Scientist: A tryptophan sits on a strand of our target, the thermonuclease-family endonuclease YncB, beside a patch of valines and isoleucines. We have a 65-residue minibinder for that site.

The target is: MPVRRFTRSVLSALLPLIGLGGAGLGARAAEEIPGPVDAVVLKVIDGDTVRVSARIWLNQTVETLVRLKGVDTPELKGACPREKELAAQARAVVMQSLPEGETVQLLDVEPDKYGGRVVARLQTPDGKDLSAVLIASGLAYAYHGGRKMPWCP

The starting binder is: SEEVMEELAEIAIEISTYILLMFLQIKEAEKNGKLSPKDAEILKKHAKKGLEKVKKFEKVVKENA

Predicted starting complex, target first:
């Protein structure tokens, strides 16, 4: 067998694996902006969504919504009393971690599929990753796409 | 009507969010040497003018809601 034919076959087999891994990571990384972006907390909407005033240049600011990256939290309008209760607790933890008027940092900022919102990591004023705080408190699941974990029995 | 004003306010926030994303991309490209400081200044100037228009629109919507 010629060595050129064997090496072409090996390269063809490796290309799908590289493309598969690269497609997932590359697509997200290509549109992510590392930050940090300083933002003032305007209002905590729920456990995974916060309205902020993002500082962009000198004294220029933009209001937007920030969806927490990499987590799923219970919904305030959840299907059962347990989910609604956990959602209220998640919102309270976020309010305690991100007091209104405080400056926080947005990291790894990317577009959301809904307009008027970005997806980002939120770093608290004392330097903690908010998603990690919520997961450690049992108020969020790690979420990277696919089927969500249930909140109701 | 109040429904129309709420819809206009949502559109304004959507436009402002796109301007934020564009500004962040310009800033990152300049930082990484992929965009000259002169070209970055021109693009930031256009984004700033767009943002000023959106903020005027937002103010009018709030004053008439």
């Amino acid at each position: 067998m010629p060595v050129r034919r064997f090496t072409r076959s090996v390269l063809s087999a490796l290309l799908p694996l590289i493309g598969l891994g690269g497609a997932g990571l590359g697509a997200r990384a290509a549109e992510e902006i590392p930050g940090p972006v300083d933002a003032v907390v305007l209002k905590v909407i729920d456990g995974d969504t916060v309205r902020v005033s993002a500082r962009i240049w000198l004294n220029q600011t933009v209001e937007t919504l920030v969806r927490l990256k990499g987590v799923d939290t219970p919904e305030l309008k959840g299907a059962c009393p347990r989910e609604k209760e956990l959602a209220a607790q998640a919102r309270a933890v976020v309010m305690q971690s991100l007091p209104e008027g405080e400056t926080v940092q947005l990291l790894d900022v990317e577009p959301d599929k809904y307009g008027g919102r970005v997806v980002a990591r939120l770093q608290t004023p004392d330097g903690k990753d908010l998603s990690a705080v919520l997961i450690a408190s049992g108020l969020a699941y790690a979420y990277h796409g696919g089927r969500k974990m249930p909140w109701c029995p | 009507s109040e429904e129309v004003m709420e819809e206009l306010a949502e559109i304004a926030i959507e436009i402002s969010t796109y301007i934020l994303l564009m500004f962040l991309q310009i800033k990152e490209a300049e930082k990484n040497g992929k965009l000259s400081p002169k070209d970055a200044e021109i693009l930031k100037k256009h984004a700033k003018k767009g943002l000023e228009k959106v903020k005027k629109f937002e103010k009018v919507v709030k004053e008439n809601a």

Colleague: Its first helix lies across the patch, and both helices reach that tryptophan, Trp57. Every structure and outcome here is computed, with nothing measured at the bench.

Scientist: What about phenylalanine in place of the binder's Leu20, which touches target Ala54, Val62 and Thr64, plus glutamine for the noncontacting Ala65?

Colleague: Predicted binding is about level, so the starting design stays. The binder shifts and the ring also reaches target Val37, Ile56 and Val118, without evident benefit.

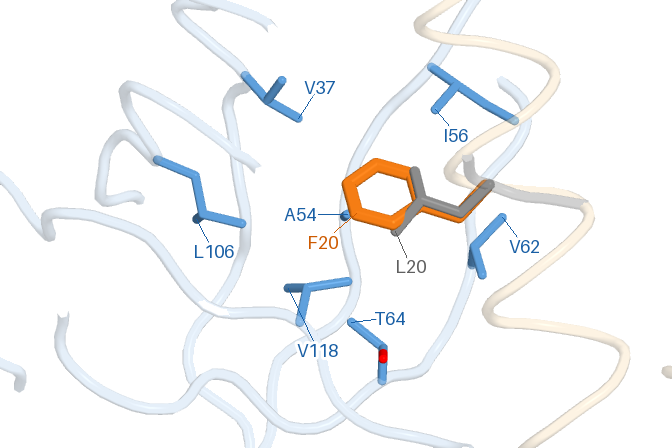
Phenylalanine replacing Leu20 near target Val37, Ala54 and Val62, with the old side chain gray, the new one orange and target residues blue. Dashes in these pictures mark polar contacts in a single prediction; the discussion ignores those that don't recur across predictions.

Scientist: Next comes tyrosine in place of Phe23, which rests on target Ile56 and Trp57, with arginine for Gln25, which meets target Ile33.

Colleague: This mutant is predicted to bind better and becomes the best design so far. In a shifted pose, both positions keep their partners, and Arg25 adds hydrogen bonds to the target backbone at Ala30 and Glu31. Those may anchor the helix, though either mutation could be responsible.

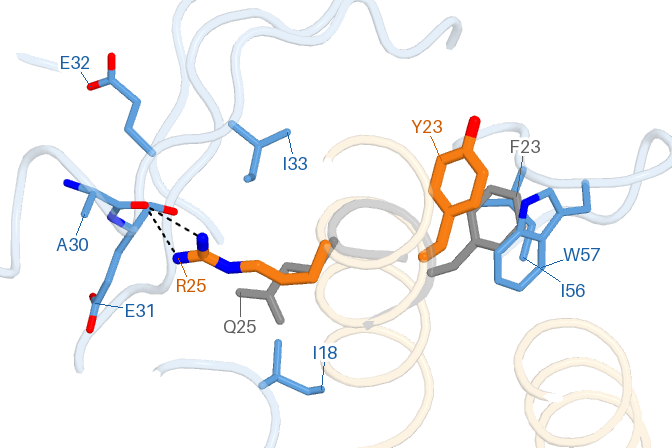
Arginine replacing Gln25 and tyrosine replacing Phe23, with target Ala30, Glu31, Ile33 and Trp57.

Scientist: And glutamine in place of Glu28, which grazes target Ile33 and Pro34?

Colleague: The score hardly moves, so we keep glutamate. Glutamine makes the same faint contact, suggesting that charge matters little here.

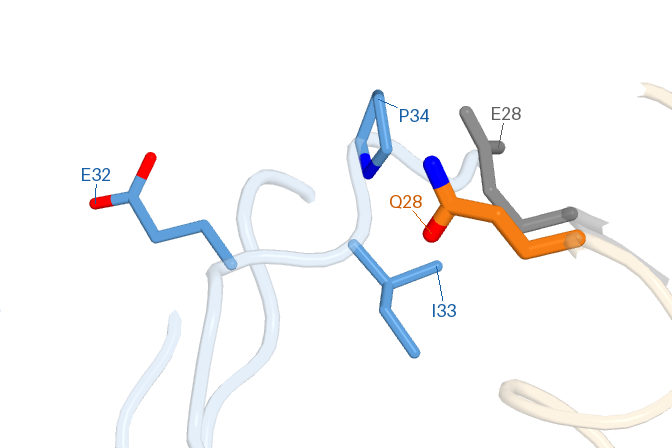
Glutamine replacing Glu28 beside target Ile33 and Pro34.

Scientist: Glu14 lies against target Gly115 and Gly116, while Lys27 brushes target Pro36. Suppose they become arginine and leucine, respectively?

Colleague: Predicted affinity is lower, and both are dropped. Arg14 keeps only Gly116, Leu27 has no lasting partner, and binder Thr17 loses its packing on target Thr64. The helix may sit less snugly.

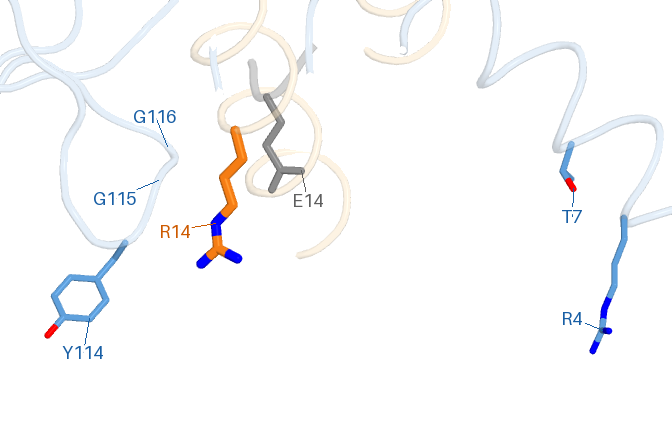
Arginine replacing Glu14 near target Gly115 and Gly116.

Scientist: How about glutamine in place of Glu14, with phenylalanine for Leu51, which touches target Gln60 and Val62?

Colleague: That pair is inferior by the score and is set aside. Gln14 still meets both glycines, while Phe51 trades Val62 for target Ile56 and Trp57. Either the added bulk or the lost charge could be the cost.

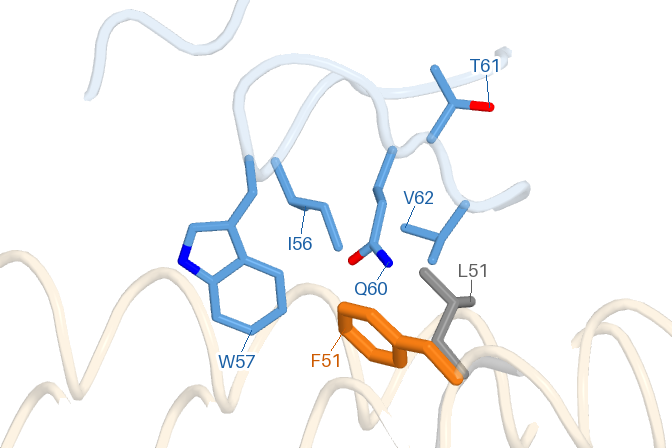
Phenylalanine replacing Leu51 among target Ile56, Trp57, Gln60 and Val62.

Scientist: What if glutamate alone goes in place of Leu51, against that same Gln60 and Val62?

Colleague: Predicted binding is essentially unchanged, and leucine stays. Glu51 hydrogen-bonds to target Gln60, perhaps offsetting the lost nonpolar packing.

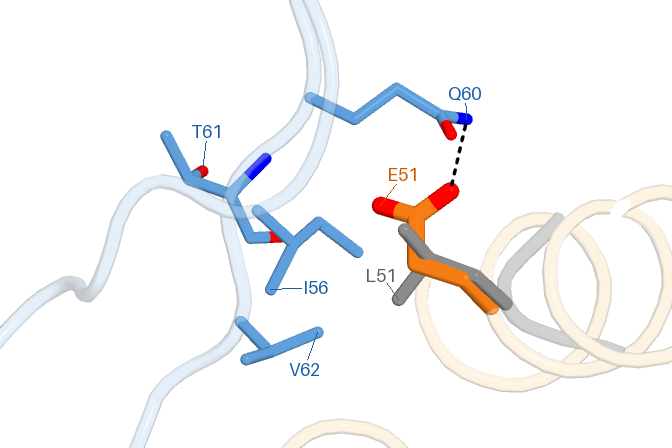
Glutamate replacing Leu51 near target Gln60 and Val62.

Scientist: Now take proline in place of Glu10, which has no regular partner, and asparagine for Ile13, which leans on target Glu63 and Thr64.

Colleague: The mutant is less likely to bind, by the model, and is discarded. Its placement is too uncertain to read contacts from. Proline can disrupt a helix and asparagine gives up nonpolar surface, so both are suspects.

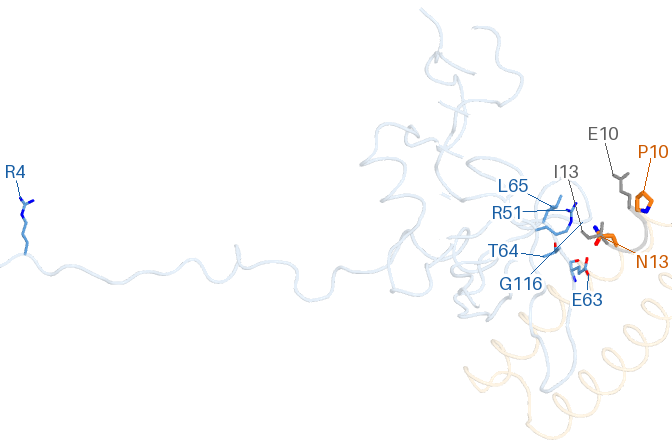
Asparagine replacing Ile13 and proline replacing Glu10, with target Glu63 and Thr64.

Scientist: What about glutamine in place of Glu28, at the edge of target Ile33 and Pro34, together with tyrosine for the noncontacting His46?

Colleague: Predicted binding is stronger, and both carry forward. Gln28 settles onto Ile33, while Tyr46 makes no consistent contact. Since glutamine alone was neutral, the tyrosine or the combination probably matters, though the contacts don't show how.

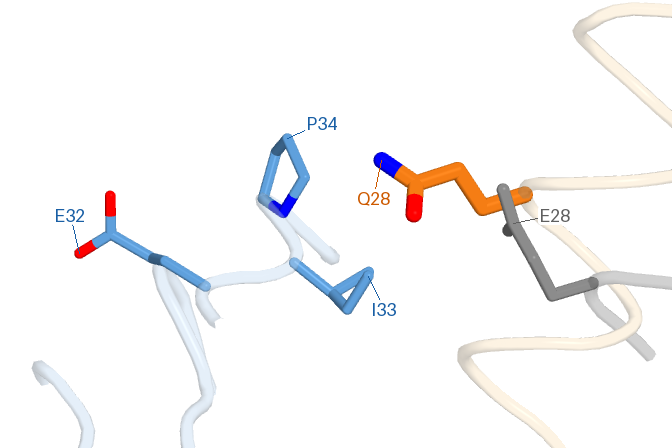
Glutamine replacing Glu28 alongside target Glu32, Ile33 and Pro34.

Scientist: Ser16 touches target Glu63, and Met22 has no stable contact. What happens with asparagine and phenylalanine, respectively?

Colleague: The pair is predicted to bind worse, so neither stays. Asn16 reaches target Val62 and bonds to Glu63's backbone, but binder Thr17 and Leu20 lose their packing on target Thr64. The larger residue at 16 may prop the helix away.

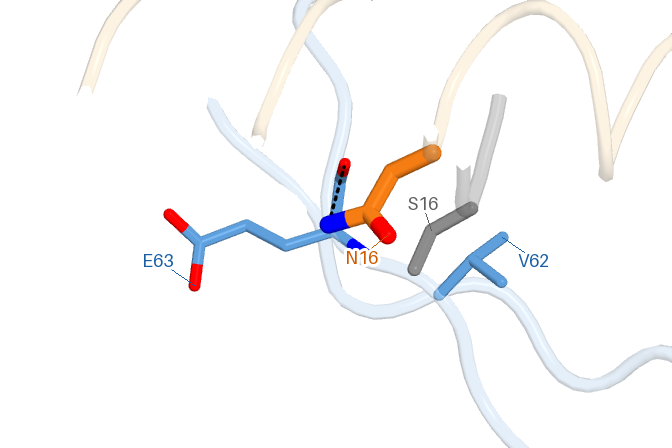
Asparagine replacing Ser16 beside target Val62 and Glu63.

Scientist: And alanine in place of Glu14, beside target Gly115, with phenylalanine for Tyr23, on target Ile56 and Trp57?

Colleague: We get lower predicted affinity and keep neither. Phe23 retains its partners, but Ala14 only skims the glycines, and binder Gln28 leaves target Ile33. The shorter side chain or the missing hydroxyl might loosen the fit.

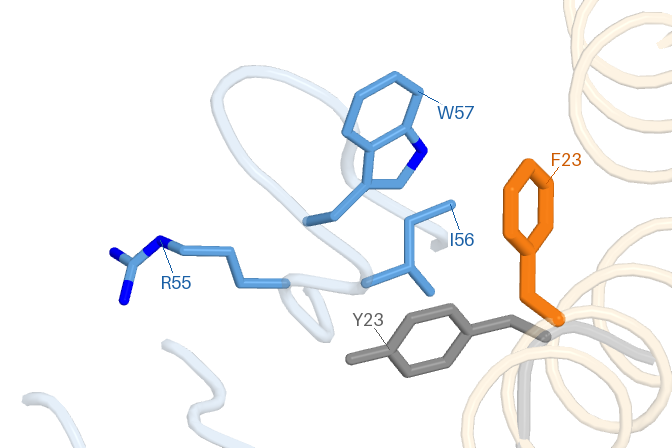
Phenylalanine replacing Tyr23 near target Ile56 and Trp57.

Scientist: Suppose phenylalanine in place of Tyr23 comes with leucine for Lys44, both old residues touching target Trp57?

Colleague: Predicted binding is far weaker, and the mutant is dropped. Phe23 holds its contacts, but Leu44 loses Trp57. The binder shifts, its Lys45 and Tyr46 gaining target Glu31 while its Ile13 and Thr17 lose packing on target Thr64. That looks like a poor trade.

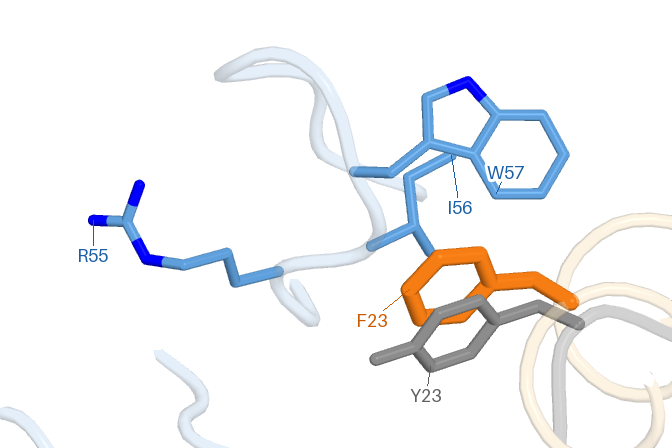
Phenylalanine replacing Tyr23, with target Arg55, Ile56 and Trp57.

Scientist: Thr17 hydrogen-bonds to target Thr64 and Gly116, and Arg25 to target Ala30 and Glu31. What about arginine in place of Thr17 and phenylalanine for Arg25?

Colleague: By the score it is far inferior, so we leave it. No reliable binding arrangement emerges. Arginine probably crowds threonine's niche, and a phenyl ring cannot replace Arg25's hydrogen bonds.

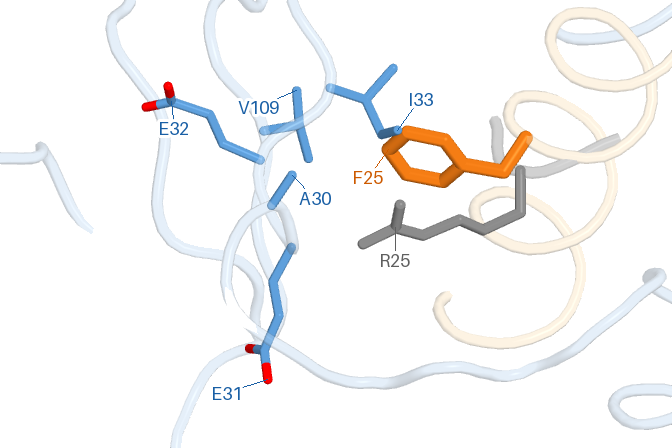
Phenylalanine replacing Arg25 near target Ala30, Glu31 and Ile33.

Scientist: And simply alanine in place of Gly50, which doesn't engage the target?

Colleague: By the model, it is more likely to bind, and becomes the best design so far. Ala50 makes no lasting contact either, but alanine favors helices and may steady the second one. The pose shifts, binder Lys45 forming a salt bridge and Tyr46 a hydrogen bond with target Glu31, while binder Thr17 loses its bond to target Gly116.

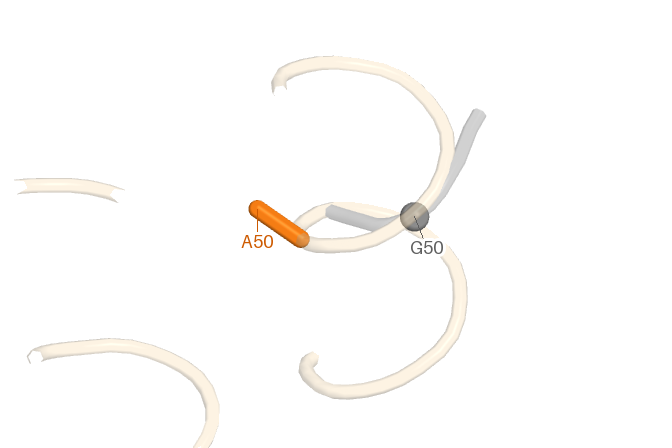
Alanine replacing Gly50, with no target residue near enough to draw.

Scientist: Leu20 now touches target Val37 and Ala54. What about phenylalanine there, with threonine for Ser36 and tyrosine for Glu58, neither contacting the target?

Colleague: Predicted affinity is higher, and all three carry forward. Phe20 adds target Val62, Thr64 and Leu106, while binder Ser16 and Thr17 gain bonds to the target backbone. Thr36 and Tyr58 find no partners. The ring may fill the patch better, but it brought no gain in the earlier mutant, so context or the accompanying mutations may matter.

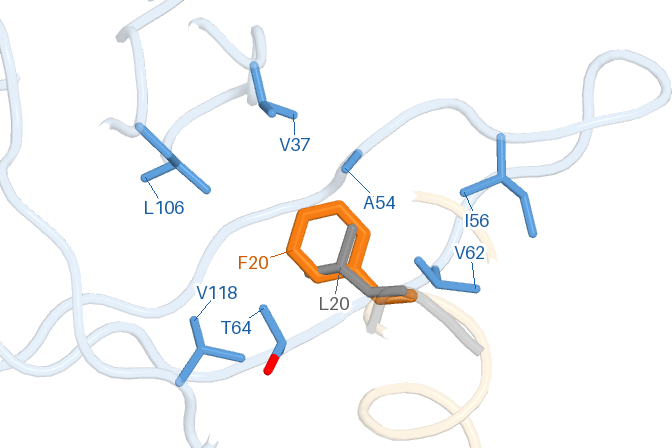
Phenylalanine replacing Leu20 among target Val37, Ala54, Val62, Thr64 and Leu106.

Scientist: How about tyrosine in place of Glu14, on target Gly115 and Gly116, and lysine for Arg25, bonded to target Ala30 and Glu31?

Colleague: This mutant is predicted to bind far worse and isn't kept. Tyr14 still meets the glycines, but Lys25 loses Glu31. The binder shifts, and its Ser16 lets go of the target. Lysine may not bridge backbone carbonyls as arginine's broad tip can, though tyrosine could share the blame.

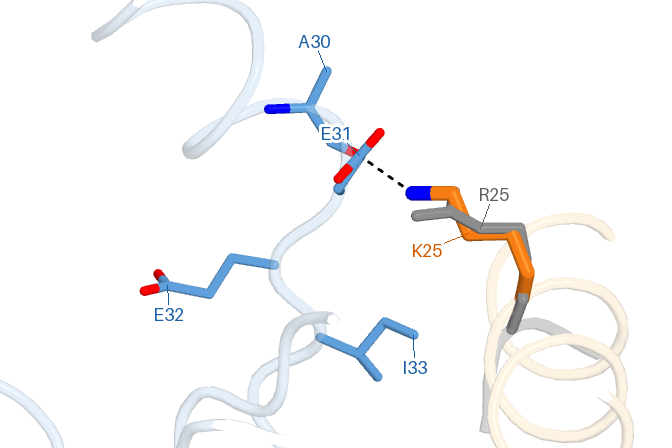
Lysine replacing Arg25 beside target Ala30, Glu31 and Ile33.

Scientist: And leucine in place of Ile19, which skims target Ile56, Trp57 and Val62, with glutamate for Ile26, which rests on Trp57?

Colleague: Predicted binding is much the same, so both isoleucines stay. Leu19 remains peripheral and Glu26 hydrogen-bonds to Trp57, perhaps balancing lost packing.

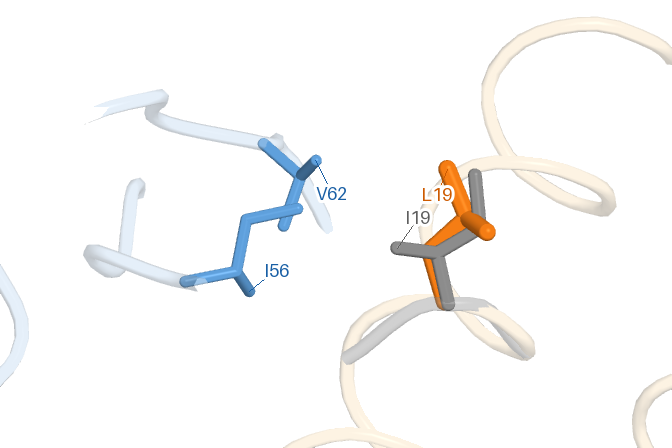
Leucine replacing Ile19 near target Ile56 and Val62.

Scientist: Which design comes out best overall?

Colleague: The one with Phe20, Tyr23, Arg25, Gln28, Thr36, Tyr46, Ala50 and Tyr58. It has a confidently modelled interface and far stronger predicted binding than the start.

Its sequence is: SEEVMEELAEIAIEISTYIFLMYLRIKQAEKNGKLTPKDAEILKKYAKKALEKVKKFYKVVKENA

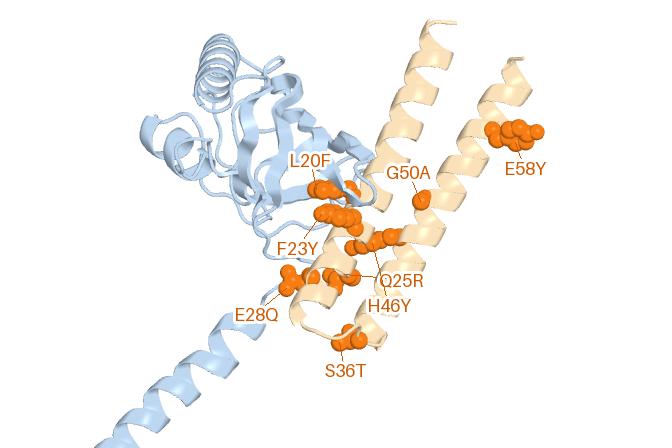
The final complex, with the target pale blue, the binder pale orange and side chains that differ from the start as orange spheres.

Scientist: So what does this target want?

Colleague: The predictions favor nonpolar binder residues, Phe20, Leu21 and Leu24, over the target's valine-rich patch, with Tyr23 against target Ile56 and Trp57. Small polar Ser16 and Thr17 suit the strand around target Thr64, with Ile13 packing alongside. Binder Arg25 holds the target backbone at Ala30 and Glu31, helped by Lys45 and Tyr46 at Glu31, and alanine beats glycine at binder position 50.

They argue against proline in the first helix, larger residues at 16 or 17, and replacing Glu14, Tyr23 or Arg25, although each warning comes from paired mutations.